Our starting design is a nanobody of 112 residues, set against RaiA, a bacterial ribosome-associated translation inhibitor.

The target sequence: MKVTLTTRHFEPTQALKERIDKKLGRLDKFGRIDHLEIILELDGRIRKAELIAKLRHEVLTAKGEDHNIYNAFLIAYRKLEHQLRNYEERITSHHK

The starting binder: EVQLVESGGGLVQAGGSLRLSCVASGITVSTSVMAWYRQPPGNERDWVATIYSGGANYADSVKGRFTVSRDNAKNTLYLQMNSLEPEDTATYYCWDAWSNIWGQGTLVTVSS

Backbone model:
């Protein structure tokens, strides 16, 4: 999949990059995403993550917030993963 | 500071092969999300392939003909291009996701 990644107001550590990179590989193997945009932001004491997945006919968006940036990302990731499973069920239904 | 330098482009006949190189500094290629893009003359940049720490994925137009690989000792990303077609003519760019840094590009011209 095509990937766009934006960080705002912080520099990611190598450990953070490696953990997120593994999750991005798992999302690509899901096989429905043409383009994934990832936005990671430090906003005061809050860490924010937004995932925007462009599919063939749909855009899925998920957000997460936490005091830890990787946990914020994981919150968004799990919401997106759930939306992707629901999308997969819709397009593989008998009447599709 | 992240820097990406592509090389290996040139003129090749249809059906031929080329290997492009992207030498990186300021990142570790083996653990990075990196991609190859191409810009055909007069067109926008098109996604070619993305490589993750655990594998790679390709645009449908190049799947089975192009292979991304890495040399960790040289901190270098490769694009092996086989069975080249005139439609593969483009400037090819290396890209790093985290830094959003592009290389300067290397021109590939495929003649009939």
């Amino acid at each position: 999949m095509k990937v766009t990644l934006t960080t705002r107001h912080f520099e990611p550590t190598q450990a953070l990059k490696e953990r997120i990179d593994k999750k991005l590989g798992r999302l690509d193997k899901f096989g429905r995403i043409d383009h994934l945009e990832i936005i990671l932001e430090l906003d005061g004491r809050i860490r924010k993550a937004e995932l925007i997945a462009k599919l063939r006919h749909e855009v899925l968006t998920a957000k997460g917030e936490d005091h830890n940036i990787y946990n914020a990302f994981l919150i968004a990731y799990r919401k997106l993963e759930h939306q992707l499973r629901n999308y997969e069920e819709r397009i593989t239904s008998h009447h599709k | 500071e992240v820097q990406l330098v592509e090389s290996g482009g040139g003129l090749v006949q249809a059906g031929g092969s080329l290997r492009l190189s992207c030498v990186a500094s300021g990142i570790t290629v083996s653990t990075s999300v990196m991609a190859w893009y191409r810009q055909p003359p007069g067109n926008e940049r098109d996604w070619v392939a993305t490589i993750y720490s655990g594998g790679a994925n390709y645009a449908d137009s190049v799947k089975g003909r192009f292979t991304v690989s890495r040399d960790n000792a040289k901190n270098t990303l490769y694009l092996q291009m086989n069975s080249l077609e005139p439609e593969d003519t483009a400037t090819y760019y290396c890209w790093d996701a985290w830094s959003n840094i592009w290389g300067q590009g290397t021109l590939v011209t495929v003649s009939s």

Every structure and binding outcome here comes from computation, and none from measurement. Numbering runs sequentially along each chain, without an antibody scheme.

The binder sits across a helix and the neighboring strands of RaiA. From CDR3, W98 lies against the target's L5, T7, P12, K17, I20 and L40 and hydrogen-bonds to its D21. From CDR1, T31 hydrogen-bonds to the target's Q14 and touches E18, while V33 rests on D21.

In CDR2, Y52 covers the target's L24, G25 and D28. Both Y52 and its neighbor N57 hydrogen-bond to that aspartate, and T50 bonds to the backbone of the target's M1. Framework residues Y37 and W47 meet the target's K2, with W47 also reaching M1. This design is our first incumbent, the best so far, on which new swaps are made.

## Round 1

We begin with T to D at position 31 and V to A at position 33, and the prediction is a large step back from the incumbent.

D31 loses threonine's hydrogen bond to the target's Q14 and places a negative charge beside the target's E18, so repulsion is a plausible cost. A33 makes a backbone hydrogen bond to the target's D21 but gives up valine's packing there. Either swap could be responsible.

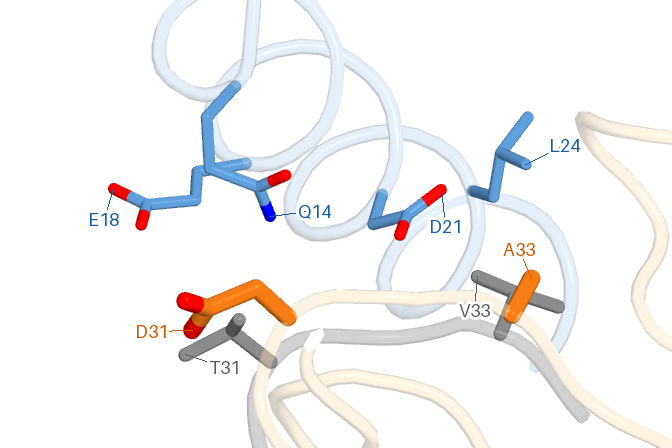
T to D at position 31 and V to A at position 33 near the target's Q14, E18 and D21, with old side chains gray, new ones orange and target residues blue. These views use one predicted model apiece and draw its polar contacts as dashes; the text follows the consensus of the predictions, so the two can differ.

## Round 2

Checked in silico, M to L at position 34 with G to E at position 54 looks like an upgrade.

Position 34, in CDR1, has no steady target contact with either side chain. In CDR2, G54 had none either, and E54 only grazes the target's K29. Opposite charges may help, but such sparse contacts do not explain the gain. Both swaps enter the incumbent.

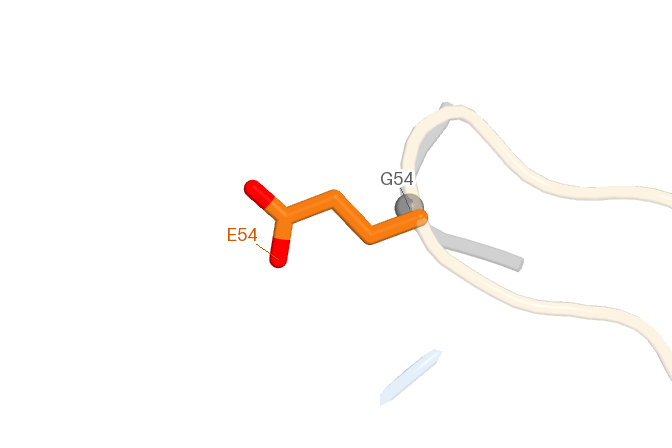
G to E at position 54, with no target residue close enough to be drawn.

## Round 3

The variant with T to H at position 31 and W to K at position 98 is predicted to bind far less avidly than the incumbent.

The model cannot place it with confidence, so we know only what is removed: threonine's contact with the target's E18, and tryptophan's broad contact around the target's L5, I20 and L40. A thin, charged lysine would probably cover that greasy patch poorly, though H31 may share the blame.

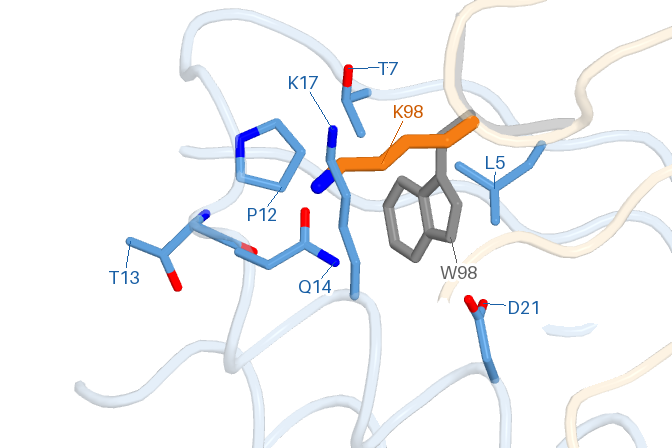
W to K at position 98, laid onto the earlier design's pose, with the target's L5, T7, P12, K17 and D21.

## Round 4

Here we model T to S at position 50 and Y to S at position 52, which together appear to impair predicted binding severely.

Again no reliable pose emerges. Serine keeps a hydroxyl at both CDR2 positions, but it is far too short to replace the tyrosine ring over the target's L24, G25 and D28. It might also hold the backbone of the target's M1 less steadily than T50 does.

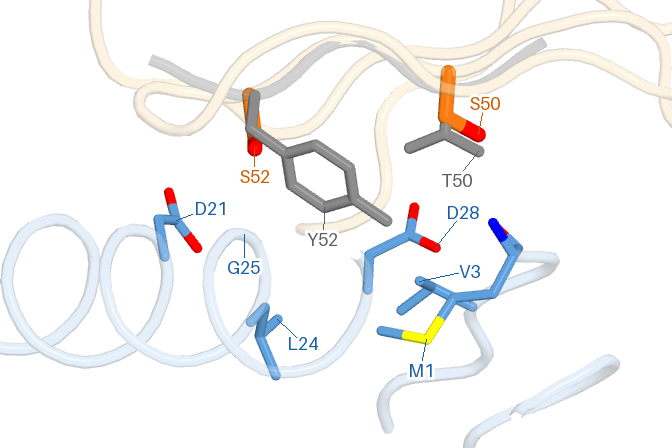
Y to S at position 52 and T to S at position 50, laid onto the earlier design's pose, near the target's M1, L24, G25 and D28.

## Round 5

The pair V to L at position 33 and Y to M at position 52 is predicted to underperform the incumbent by a wide margin.

L33 keeps valine's contact with the target's D21 and adds V3. M52 touches the target's M1, L24 and D28, but loses G25 and the hydrogen bond to D28. The binder's N57 also stops packing against D28. Extra greasy contact seems a poor trade for a looser hold on this part of the helix.

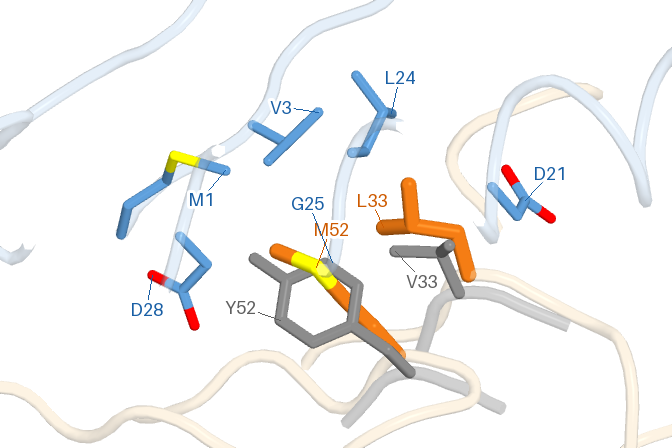
Y to M at position 52 and V to L at position 33, with the target's M1, V3, D21, L24, G25 and D28.

## Round 6

With T to D at position 31, T to P at position 50 and N to L at position 57, the modeled interface binds much worse.

There is no trustworthy pose, so chemistry is our only guide. Aspartate could again face the target's E18. Proline lacks the hydroxyl that reaches the target's M1 and may strain the binder's backbone. Leucine's side chain cannot reproduce asparagine's hydrogen bond to the target's D28.

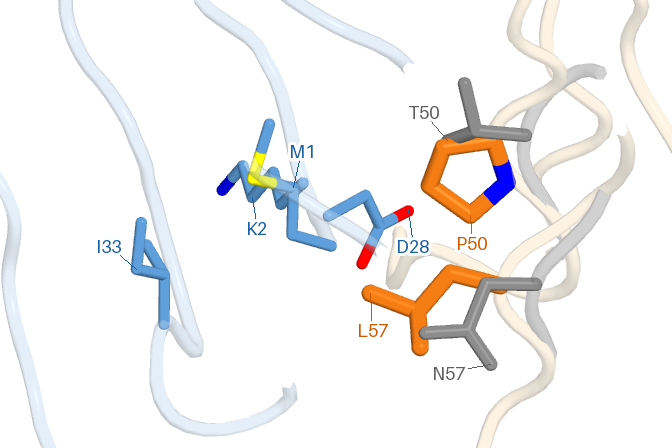
N to L at position 57 and T to P at position 50, laid onto the earlier design's pose, near the target's M1, K2 and D28.

## Round 7

Next come T to K at position 50 and W to Y at position 95, a large predicted regression.

K50 trades the hydrogen bond to the target's M1 backbone for contact with V3. In CDR3, W95 rested on that same target valine, and the smaller Y95 hardly reaches it. The binder's W98 stops packing against the target's D21. A new salt bridge from the binder's E54 to the target's K22 apparently cannot compensate.

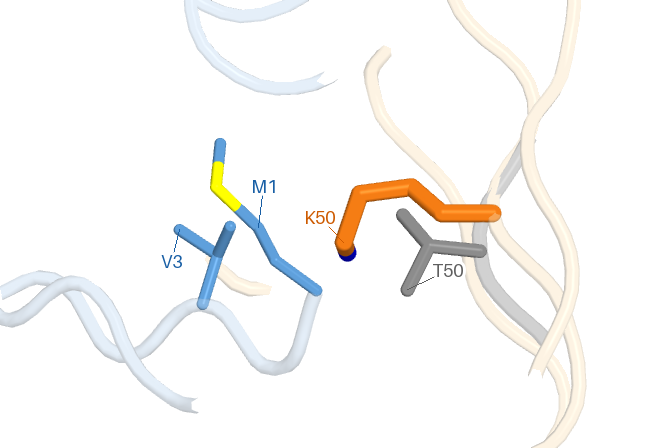
T to K at position 50, beside the target's M1 and V3.

## Round 8

In silico, V to N at position 33 with Y to K at position 52 looks like a steep downgrade.

This variant cannot be positioned reliably. It replaces the valine against the target's D21 with a polar amide, and the ring over the target's L24 and G25 with a flexible, charged chain. Lost packing is a reasonable guess at the cause.

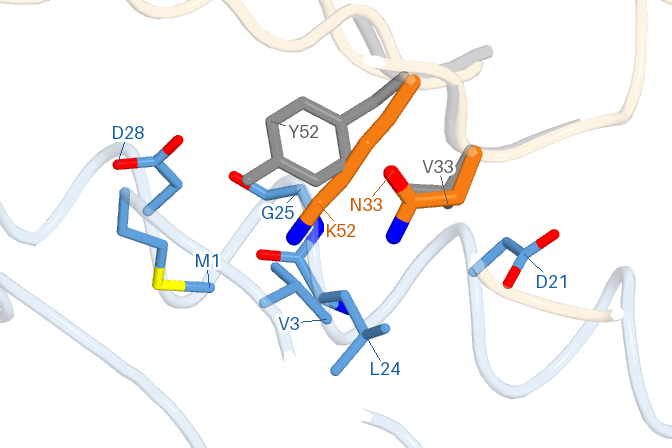
Y to K at position 52 and V to N at position 33, laid onto the earlier design's pose, near the target's D21, L24, G25 and D28.

## Round 9

Combining T to I at position 31 with Y to K at position 52 gives a variant predicted to bind less avidly than the incumbent.

I31 adds the target's Q14 to threonine's contact with E18. K52 forms a salt bridge with the target's D28 and touches M1 and L24, but leaves G25. The binder's V33, N57 and W95 gain contacts near the start of the target chain, while N57 stops packing on the target's D28 and W98 loses its hold on D21. Lysine can evidently pair with the aspartate, yet the interface seems to shift at the expense of the helix.

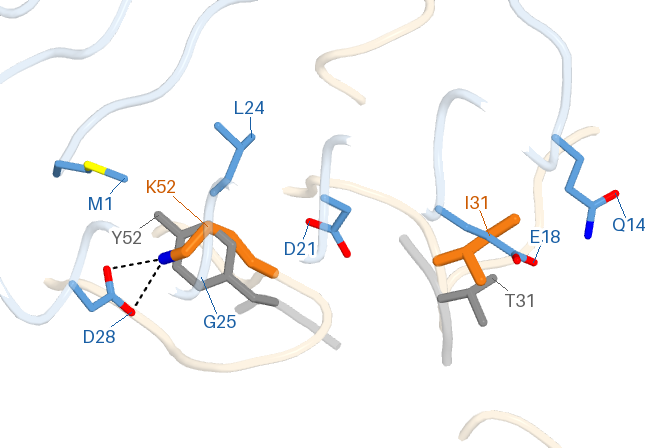
Y to K at position 52 and T to I at position 31, with the target's M1, Q14, E18, L24 and D28.

## Round 10

We now model T to S at position 28 and N to T at position 57, and they appear to weaken the computed binding.

The binder's position 28, in CDR1, stays out of steady contact. T57 keeps asparagine's packing and hydrogen bond with the target's D28 and adds a bond to the M1 backbone, while the binder's Y52 gains the target's V3. These contacts look favorable and leave the loss unexplained.

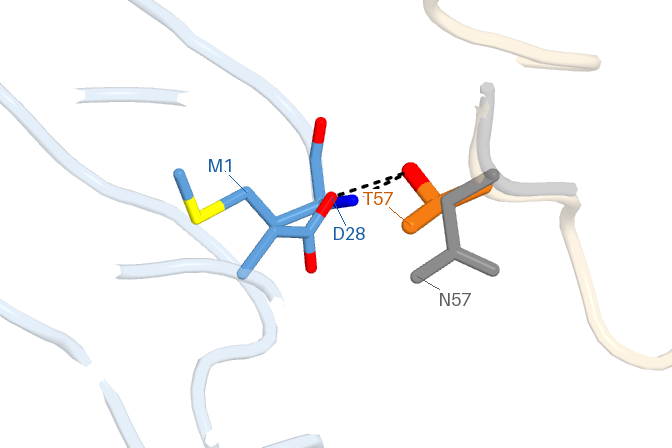
N to T at position 57, with the target's M1 and D28.

## Round 11

The set T to S at position 28, A to P at position 56 and A to L at position 97 is predicted to outperform the incumbent.

Positions 28 and 56 make no steady target contact before or after. In CDR3, alanine only brushed the target's L5, whereas L97 lies along V3, T4 and L5. A larger hydrophobic side chain covering this strand is the likeliest explanation, although proline could also help by stiffening CDR2. All three swaps are carried forward.

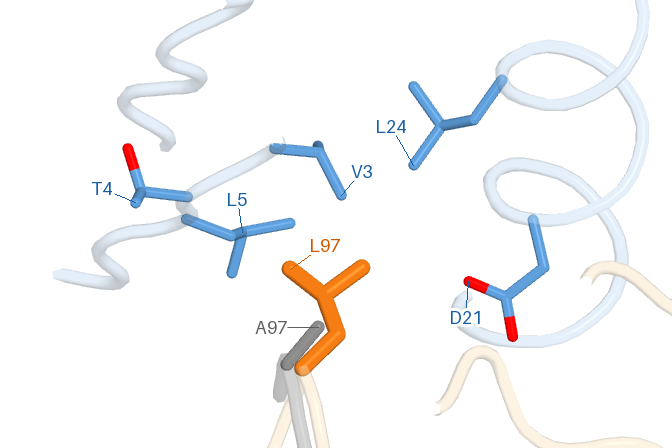
A to L at position 97, with the target's V3, T4 and L5.

## Round 12

For T to I at position 50 with W to Y at position 98, the computed interface binds far worse.

I50 touches the target's V3 but cannot make threonine's bond to the M1 backbone. Y98 hydrogen-bonds to the target's D21 and K17 backbone and still touches L5, yet loses T7, P12, I20 and L40. This suggests that polar bonds cannot replace the reach of tryptophan's larger ring, though the swap at 50 may also cost something.

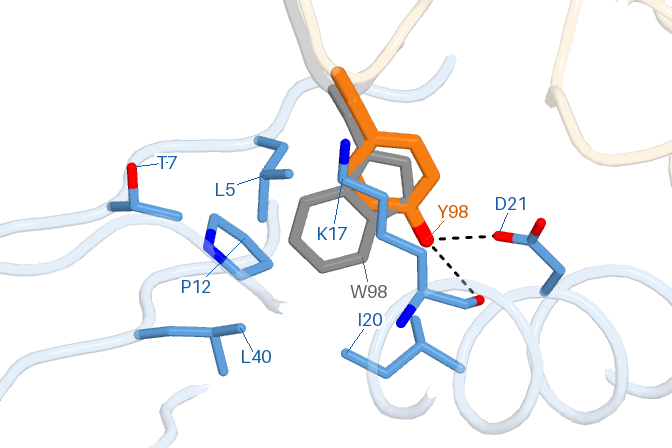
W to Y at position 98, with the target's L5, T7, P12, K17, I20, D21 and L40.

## Round 13

S to N at position 32 with N to S at position 57 comes out as a predicted improvement.

Position 32, in CDR1, just skims the target's D21 either way. S57 gives up packing on the target's D28, keeps the hydrogen bond, and adds one to the M1 backbone. The binder's Y52 gains contact with the target's M1 and V3 and moves its hydrogen bond from D28 to the M1 backbone, which the binder's T50 releases.

The small serine may let CDR2 settle better. But threonine made the same bonds in a losing variant, so those bonds alone are no explanation. Both swaps join the incumbent.

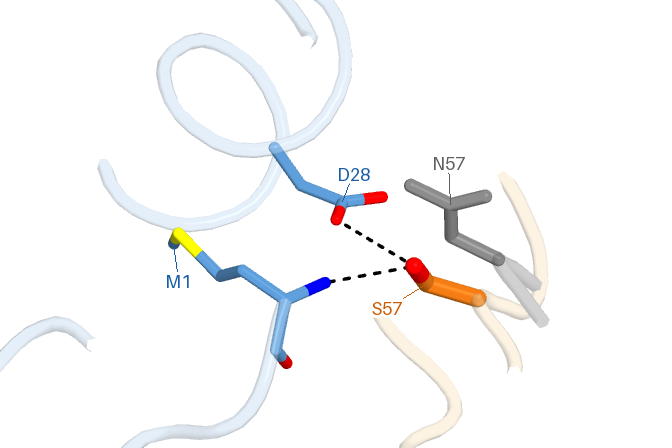
N to S at position 57, with the target's M1 and D28.

## Round 14

Checked computationally, T to R at position 31 with L to V at position 97 looks like a downgrade.

T31 now only grazes the target's Q14 and D21. R31 packs against Q14 and E18, with a backbone hydrogen bond to the first and a salt bridge to the second. The shorter V97, however, keeps the target's L5 and loses V3 and T4. The binder's W95 picks those up, and W98 gains packing on the target's D21. The net loss is consistent with leucine's length mattering at 97.

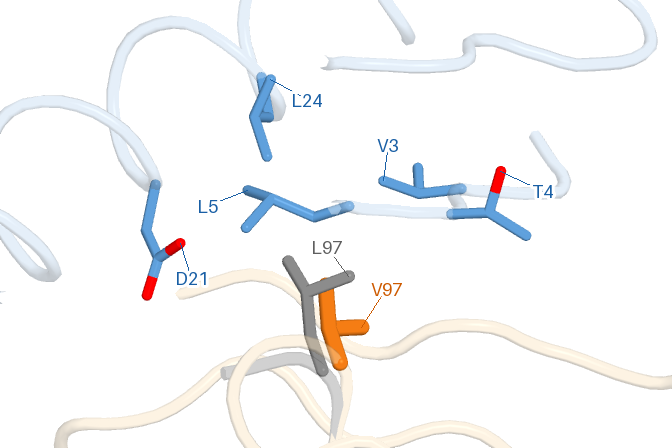
L to V at position 97, with the target's V3, T4 and L5.

## Round 15

The variant with V to T at position 33 and E to F at position 54 is predicted to bind less tightly than the incumbent.

T33 exchanges packing on the target's D21 for a hydrogen bond. In the incumbent, E54 now forms a salt bridge with the target's K29. F54 spreads over the target's G25, R26 and K29 but forfeits that pairing. The binder's T50 regains its bond to the target's M1. Plausibly this basic patch prefers an acid, or position 33 prefers a nonpolar side chain.

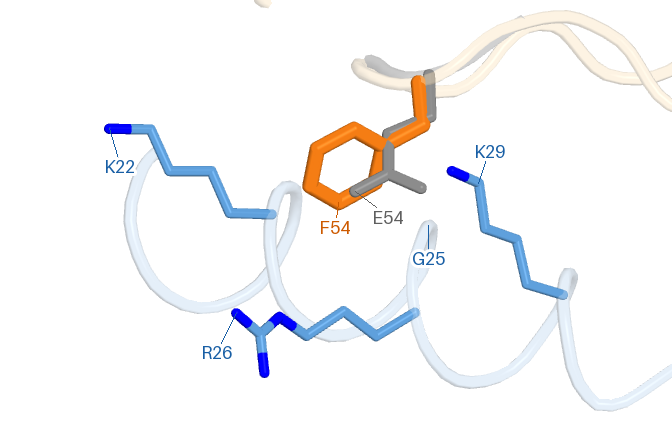
E to F at position 54, with the target's G25, R26 and K29.

## Round 16

Here the model takes Y to I at position 52, S to T at position 53 and S to H at position 57, and predicted binding appears sharply impaired.

Tyrosine packed against the target's M1, V3, L24, G25 and D28, whereas I52 makes only glancing contacts and loses the bond to M1. Position 53 stays marginal, near the target's D21 and K22. H57 keeps serine's hydrogen bonds and adds packing on the target's M1 and D28. The binder's T50 bonds to M1 again, and W98 gains packing on the target's D21. The missing ring is the most visible loss.

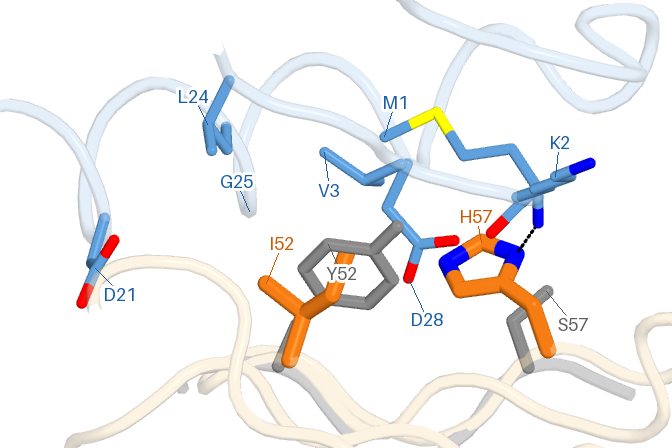
Y to I at position 52 and S to H at position 57, with the target's M1, V3, L24, G25 and D28.

## What this target wants

The best design is the incumbent from round 13, which combines the swaps of rounds 2, 11 and 13. It has a confidently modeled interface and is predicted to bind far better than the start.

Its sequence: EVQLVESGGGLVQAGGSLRLSCVASGISVSTNVLAWYRQPPGNERDWVATIYSEGPSYADSVKGRFTVSRDNAKNTLYLQMNSLEPEDTATYYCWDLWSNIWGQGTLVTVSS

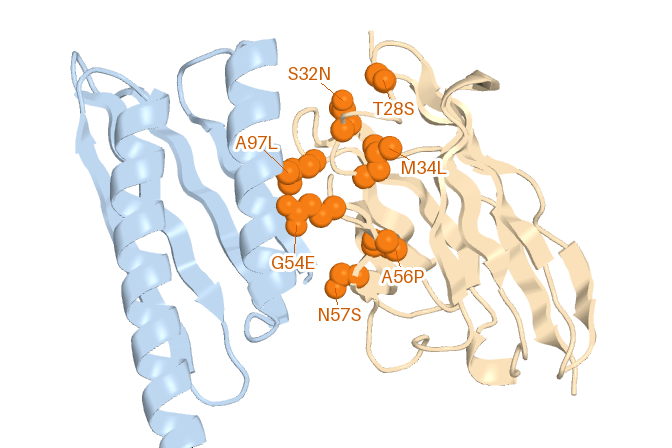
The whole final complex, with the target pale blue, the binder pale orange and the side chains that differ from the start as orange spheres.

No swap was tested alone, so the advice rests on patterns. Above all, the predictions favor two large aromatics on the binder. W98 covers the patch around the target's L5, I20 and L40 and bonds to D21, while Y52 spans the target's M1, V3, L24, G25 and D28. Every variant replacing either one fares worse.

Around them, the predictions favor leucine at 97 along the target's V3 to L5, glutamate at 54 facing its K29, and serine at 57 bridging its M1 backbone and D28. Valine stays at 33 against the target's D21, and the framework's Y37 and W47 hold the start of the target chain.

The predictions argue against an acid at 31 beside the target's E18, against shortening 97, and against replacing the threonine at 50. Most of all, they warn against giving up close aromatic packing for an extra hydrogen bond or salt bridge.